# Edits to a minibinder against a Pseudoramibacter methyltransferase

A proline just past the end of a β-strand marks this site on a class I SAM-dependent methyltransferase from Pseudoramibacter. A 66-residue minibinder pairs with that strand and lays a helix over the proline. All structures and outcomes described here are computed, and none has been measured.

Target sequence: MLERMNDSHGPMTQWALSHLQFGEKDRVLDIGCGGGACIARLSTMVKDGTFVGIDYAKTSVEATRQFNQALIDAGKLEVIEASVSDMPFADDTFDKIVTVESYYFWPDFETDMQEVYRVLKPSGHFLLIAEVYDHVGLPQSVLDNIQAYEMRNLDLDGFIDVFEKTGFADIAIHVKPGERWIAVEGIKA

Starting binder sequence: MIYSDLESLFELILFYVITGNKRHPKFKIYVADSPEAREEAEELIERFKKKYPDELSDVEFEIVED

A model of the two together, with the target as the first chain:
Amino acid sequence: MLERMNDSHGPMTQWALSHLQFGEKDRVLDIGCGGGACIARLSTMVKDGTFVGIDYAKTSVEATRQFNQALIDAGKLEVIEASVSDMPFADDTFDKIVTVESYYFWPDFETDMQEVYRVLKPSGHFLLIAEVYDHVGLPQSVLDNIQAYEMRNLDLDGFIDVFEKTGFADIAIHVKPGERWIAVEGIKA
Amino acid sequence: MIYSDLESLFELILFYVITGNKRHPKFKIYVADSPEAREEAEELIERFKKKYPDELSDVEFEIVED
């Protein structure tokens, strides 16, 4: 299952991560690392980077470690079982933070975004990536699934409001015609 | 999907701009890597800004070829 989710999100993740300009030695956090595909892709983009993955689910942590064992062996990756609500990192730790298909299930999105802001360095970028967001044209089958799985489903205004209230500057919305994808980017001034 | 058309995407953006707040983010629109795709997107932006000047004059759009 986790490998299939990794495969189904590959094009979106590749598209979204291309929006960030990584420094050669960036320290990058992946929130909700799932099966580890995002981390693997990041490792090809940030040649001398270091990576941390967190996930609330022990099975996701173990899958990410197995998928990226070479990075762990090289001392480039640490994977931690943790909640976004109380991350085990100091203030201003990461150059970049990404989250892919995870925000739907964050316990308290507005409060959890304050934790993201806390651990992000000044001038650091946060990128939130989702396969779907709320708008007037969503198919009923998509809306039914969102309700059935109790997924958070923000519209554009909802993302912008939370990013701004959190304190992010230079908020950017990345969208691609023909896809329902969204990437929301903010900078910690 | 309703977002396969540039015009539908800009109508969605307009809706959220006029119902949202004073915080207008930058919108990055990713189009096919061709001069034709870029030109189509630029013309559409100009047409929408001309049609909705009060709503869109301060909204920043960037076309990215992908």

Binder K26, K28 and Y30, in the first strand, form backbone hydrogen bonds with target I171, I173 and V175. Binder L6, L9 and I29 surround the proline, target P177. Each candidate is made from and compared with the best design so far, called the reference.

## I29A

I29A, in the binder's first strand, is expected to reduce affinity. The isoleucine rests against target P177, whereas the alanine candidate cannot be placed reliably. Trimming the side chain to a methyl probably removes hydrophobic support beside the paired strands. The starting design remains the reference.

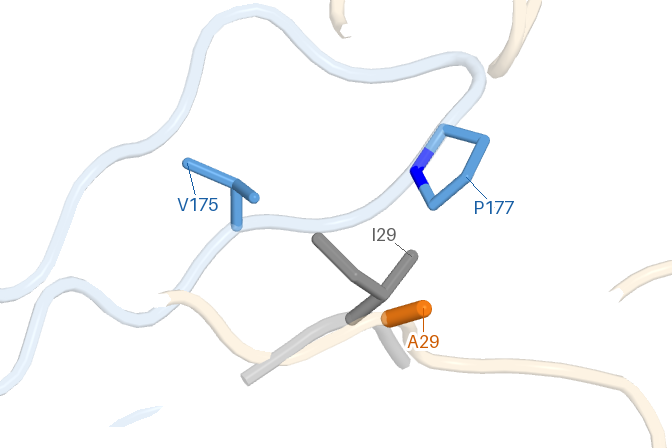
I29A laid onto the earlier pose, with the old side chain in gray, the new one in orange, and target V175 and P177 in blue. Only one of the repeated predictions is pictured each time, with dashes for its possible hydrogen bonds; the discussion ignores those that don't recur across predictions.

## F15H

With F15H in its helix, the binder is predicted to bind more tightly. Neither ring makes a persistent target contact. Elsewhere, binder D5 meets target P177 and G178, while binder I2 and Y3 lose packing against target G137 and H135, respectively. The helix may settle differently, but the contacts offer no direct explanation. This candidate becomes the reference.

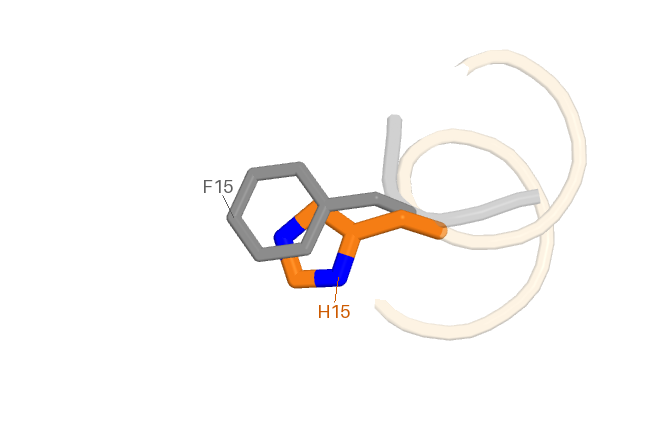
F15H, with no target residue close enough to be drawn.

## V64I

V64I, in the binder's second strand, is predicted to be tolerated, with little change. Neither residue engages the target steadily, and both are hydrophobic and β-branched, so the extra carbon probably matters little. The edit is not kept.

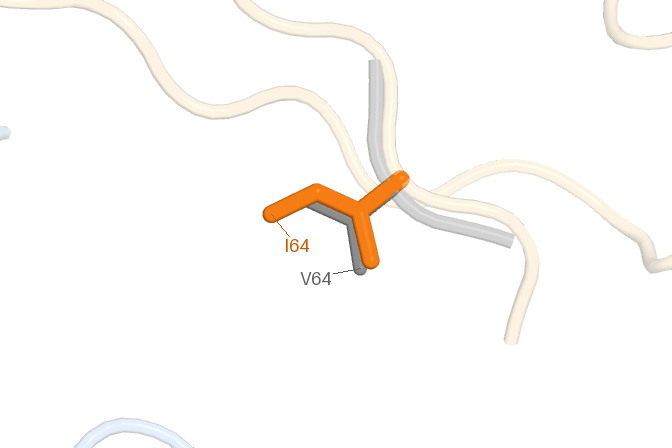
V64I, with no target residue near enough to show.

## F27E+I29R+Y30M

The modelled interaction gets much weaker with F27E+I29R+Y30M, all in the first strand. In the reference, binder F27 lies against target I173 and binder I29 against target P177. Binder Y30 sits among target W15, H19, H174 and K176. The candidate has no dependable pose. Charging two hydrophobic positions and removing the tyrosine ring could each contribute, but their effects cannot be separated. The reference stands.

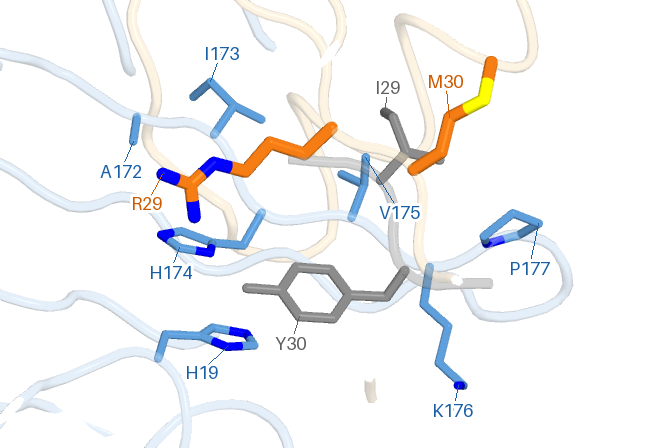
Y30M and I29R laid onto the earlier pose, beside target H19 and A172 through P177.

## D5A

The candidate carrying D5A, early in the helix, is expected to be a weaker binder. The aspartate touches target P177 and G178; with alanine, the binder's placement is uncertain. The cost may reflect those contacts, or the stabilizing effect of a negative charge near a helix's amino terminus. D5 stays.

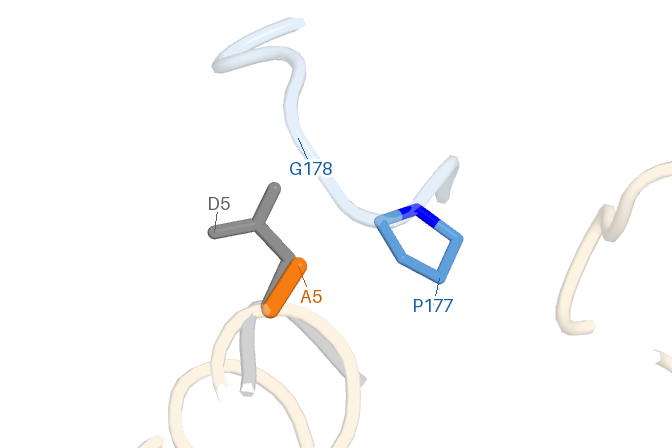
D5A beside target P177 and G178.

## R23N

R23N, in the loop after the helix, is predicted to be severely damaging. The arginine only grazes target I160 and E164 in the reference, although it forms salt bridges with target D161 and E164 in the starting design. No reliable pose emerges with asparagine. A long, positive side chain may complement this acidic surface in a way that a short, neutral amide cannot. R23 is retained.

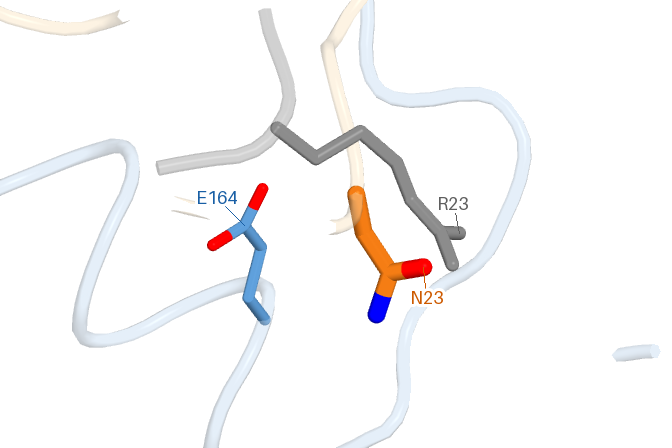
R23N near target E164.

## L12I+H24K+K28I

L12I+H24K+K28I is expected to enhance affinity greatly. Binder position 12, in the helix, still touches target H135, and loop position 24 still lacks a steady partner. Strand position 28 keeps its backbone bonds to target I173 and V175 and its contact with target H174.

These unchanged contacts do not explain the gain. Isoleucine favors β-structure and may steady the pairing strand, but no single edit can be credited. All three enter the reference.

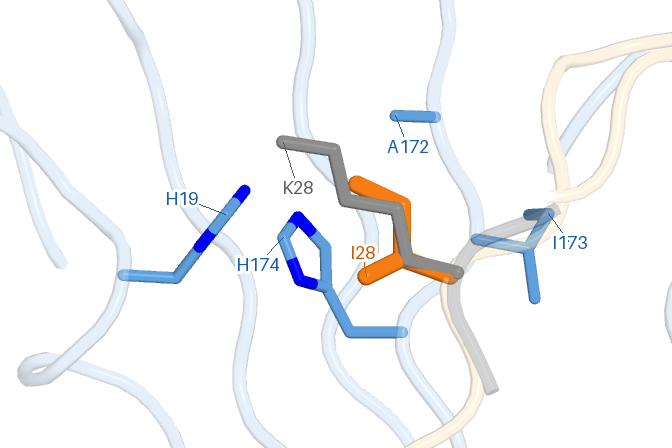
K28I with target H19, A172, I173 and H174.

## I28L+I29L+D66Y

With I28L+I29L+D66Y, the binder is predicted to bind far more weakly. Binder L28 preserves the strand pairing and also reaches target H19, while L29 gives up target P177 and merely brushes target V175. At the binder's tail, Y66 exchanges a salt bridge with target K176 for packing against target W15, S18 and K176 and a hydrogen bond to the W15 backbone. Binder H15 also meets target V136.

The added contacts apparently fail to offset what is removed, whether β-branching, the proline contact or the charge pair. None of these edits is kept.

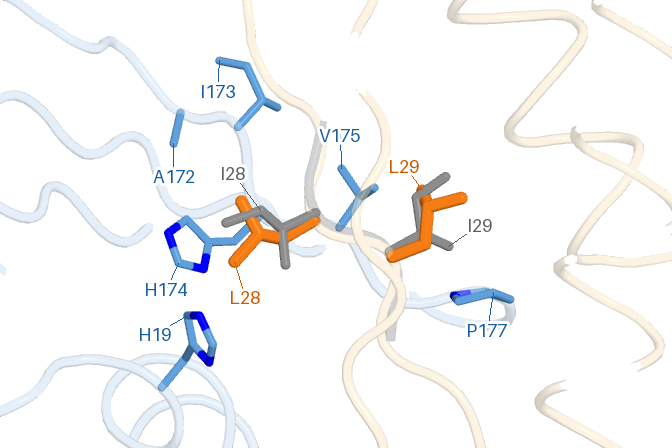
I28L and I29L with target H19, A172 through V175, and P177.

## F27L

F27L, in the first strand, is expected to reduce affinity sharply. Leucine touches target I173, as phenylalanine does, and binder Y30 gains packing against target V175. However, binder D5 loses target P177 and G178, and binder L9 loses target V175. In this sequence, the larger ring may help position the helix over the target. The reference is unchanged.

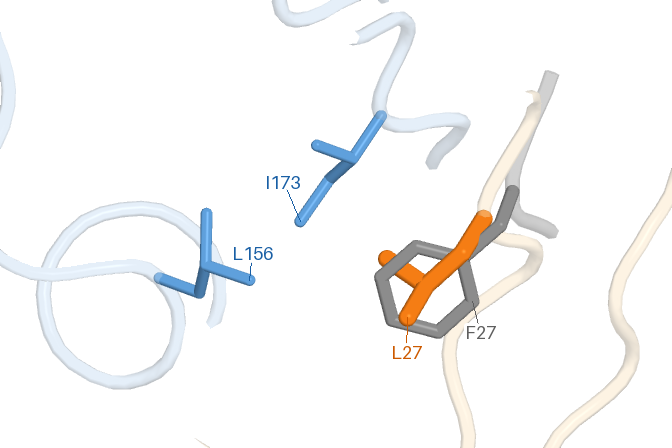
F27L beside target L156 and I173.

## L9I+Y16T+Y30Q

With L9I+Y16T+Y30Q, the modelled interaction gets weaker. In the binder's helix, I9 maintains contact with target V175 and P177, and I12 gains target L156. Binder T16 keeps target L156 and D157 but no longer reaches I160. In the strand, binder Q30 retains its backbone pairing and hydrogen-bonds to target W15, but loses target H19 and H174. The reach of either tyrosine may be what is missed. The candidate is set aside.

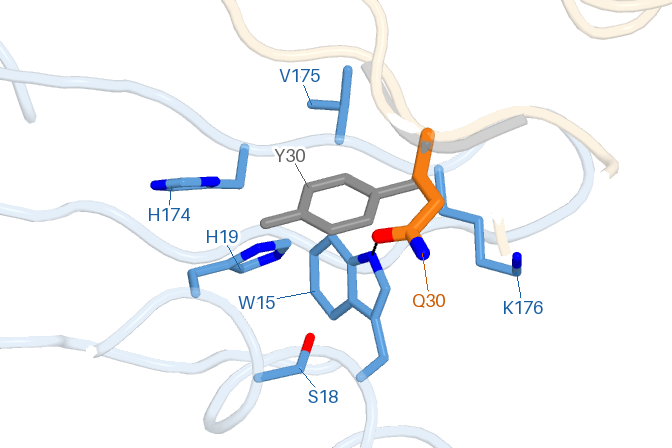
Y30Q among target W15, S18, H19, H174, V175 and K176.

## I12H

I12H, in the helix, is predicted to be highly damaging. Histidine keeps the contact with target H135 and adds target L156, but binder Y16 loses L156 and binder K26 loses target A172. A flat, polar ring probably fits this partly hydrophobic spot less well than an aliphatic chain and disturbs its neighbors. I12 stays.

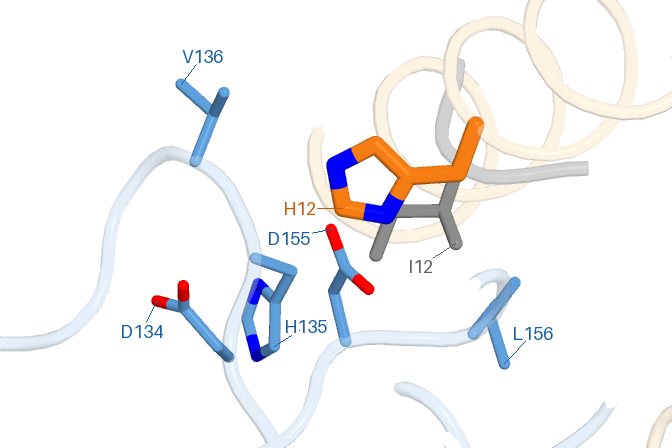
I12H with the old binder laid onto the new pose, near target D134, H135, V136, D155 and L156.

## L6A

L6A, also in the helix, leaves predicted affinity about the same. Leucine leans on target P177, which alanine scarcely reaches. This contact appears dispensable, perhaps because binder L9 and I29 also cover the proline. The reference keeps L6.

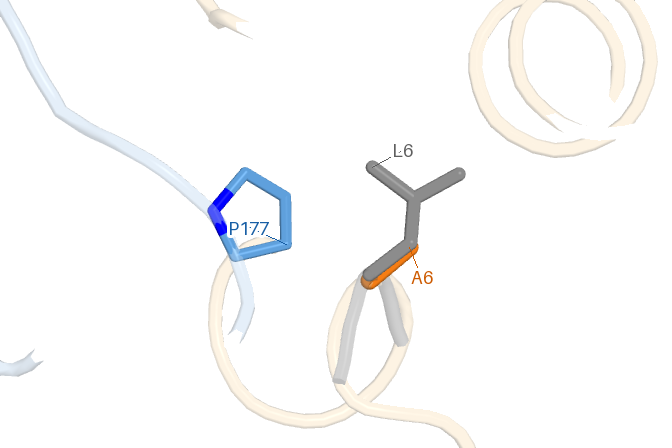
L6A beside target P177.

## P25V

The candidate with P25V, at the start of the first strand, is expected to be a stronger binder. Proline contacts target I160, I171 and I173, and valine retains I160 and I171. Binder F27 gains target L156, while binder R23 loses packing against target E164. Valine may suit the strand's backbone better while still matching the hydrophobic patch. This candidate becomes the reference.

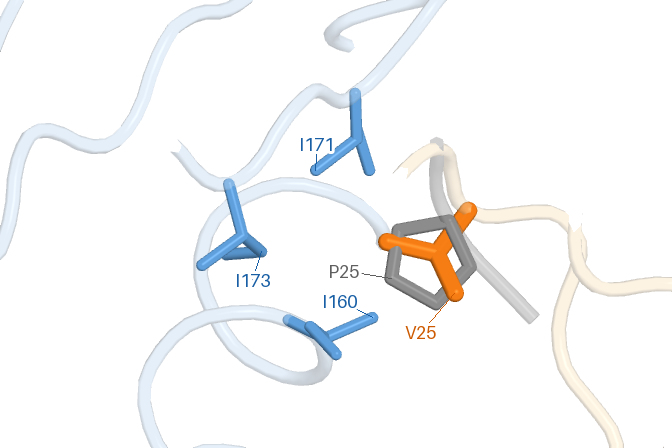
P25V with target I160, I171 and I173.

## K26R+F27L+V31I

K26R+F27L+V31I, all in the first strand, is predicted to be tolerated, without clear gain or loss. Binder R26 preserves the lysine's backbone pairing, and position 31 still has no steady target contact. Binder L27 adds target V175 to L156 and I173. Along the helix, binder S8 hydrogen-bonds to the backbone of target P177 and binder E11 meets target V136, while binder D5 loses target P177 and G178 and binder L9 loses target V175.

The effect of leucine at 27 thus seems to depend on context, possibly V25 or the accompanying edits. The reference does not change.

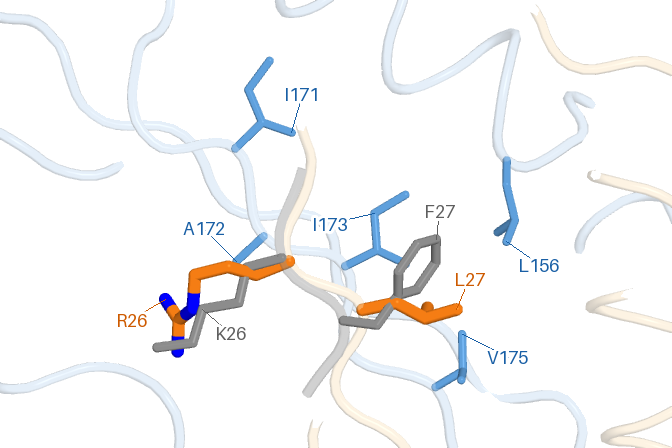
K26R and F27L with target L156, I171, A172, I173 and V175.

## F27L+I29A+F61L

With F27L+I29A+F61L, the candidate is expected to be a much weaker binder. Binder L27 keeps target I173 and trades L156 for V175, while binder A29 only skims target V175 and P177. Position 61, in the second strand, has no lasting target contact before or after. Binder D5 loses target P177 and G178, and binder I12 loses target H135.

I29A is a plausible contributor, given its predicted cost alone, though shrinking three hydrophobic side chains could also loosen the binder's fold. The edits are discarded.

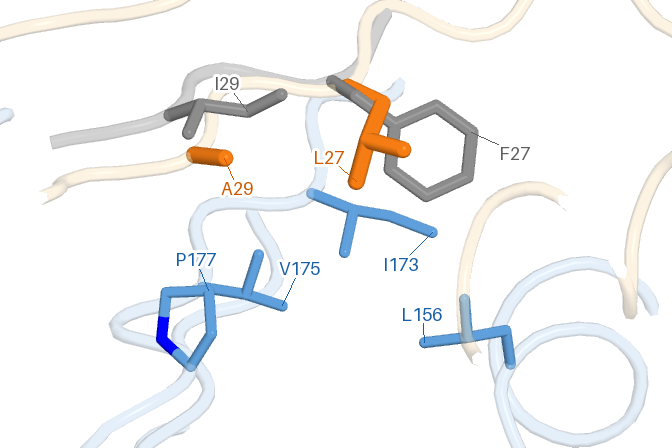
F27L and I29A with target L156, I173, V175 and P177.

## E11D+T19V+F27L

E11D+T19V+F27L is predicted to be advantageous. Two helix positions without steady partners acquire them: binder D11 meets target V136, and binder V19 meets target D157. Binder L27 lies against target I173 and V175, giving up L156. Binder S8 and I12 gain target P177, and binder H15 gains target H135. In exchange, binder D5, L9 and Y16 lose target P177, V175 and L156, respectively.

The helix seems to resettle in a way that accommodates the leucine, although no edit's share is isolated. All three are carried forward.

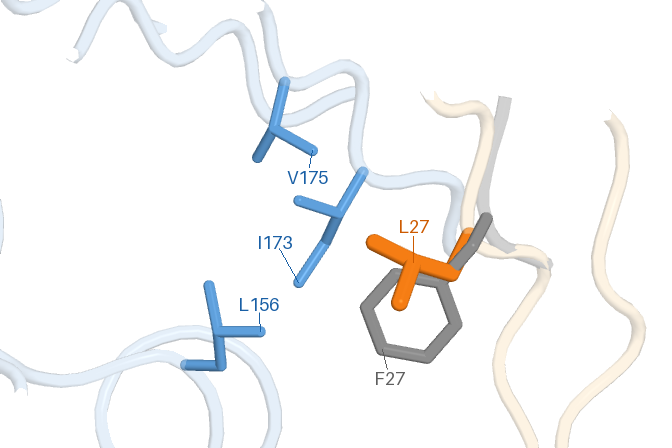
F27L with target L156, I173 and V175.

## I28S

With I28S in its first strand, the binder is predicted to bind far more weakly. The isoleucine pairs through its backbone with target I173 and V175 and rests its side chain on target H174, while the serine candidate cannot be placed with confidence. Serine could in principle make the same backbone bonds, but its short, polar side chain probably covers H174 poorly and does less to hold the strand in shape. The reference keeps I28.

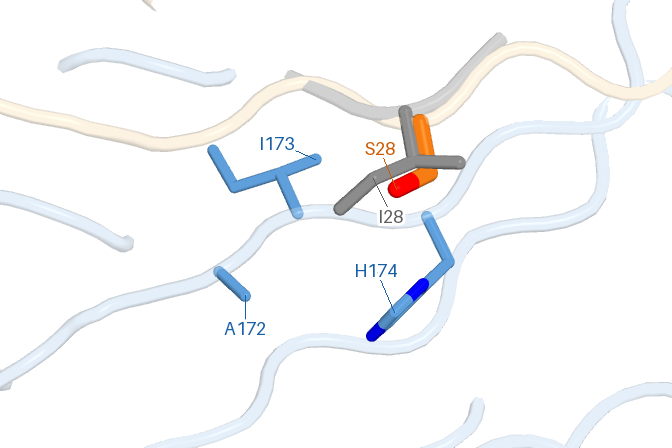
I28S beside target A172, I173 and H174.

## The combined edits

The best design overall carries E11D+L12I+F15H+T19V+H24K+P25V+F27L+K28I and is predicted to bind far more tightly than the starting design.

Final binder sequence: MIYSDLESLFDIILHYVIVGNKRKVKLIIYVADSPEAREEAEELIERFKKKYPDELSDVEFEIVED

Its interface is modelled with confidence, and the original strand pairing persists. Binder H15 now hydrogen-bonds to target D155 and the backbone of target V136, and binder N21 to target D157. Binder R23 forms salt bridges with target D157, D161 and E164, as binder D66 does with target K176.

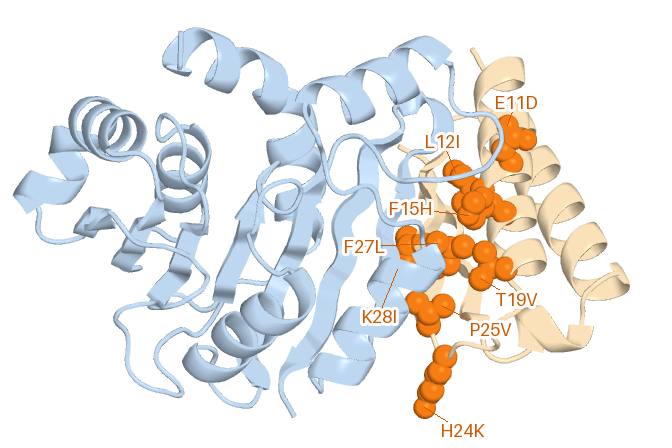
The final complex, with the target in pale blue, the binder in pale orange, and side chains that differ from the start as orange spheres.

## What this target wants from a binder

The predictions favor a strand whose positions 26, 28 and 30 pair with the backbone of target I171, I173 and V175. Hydrophobic, β-branched residues suit this strand: valine at 25, isoleucine at 28, and isoleucine at 29 against target P177. Binder position 27 takes a hydrophobic side chain, with leucine acceptable only in some backgrounds. Tyrosine at 30 reaches target W15, H19 and H174, though its replacements are tested only alongside other edits.

Outside the strand, the predictions favor an aliphatic residue at binder position 12, histidine over phenylalanine at 15, aspartate over alanine at 5, and arginine at 23 facing the target's acidic helix. They disfavor small side chains at 28 or 29, histidine at 12, a short neutral residue at 23 and, less certainly, charges at 27 and 29.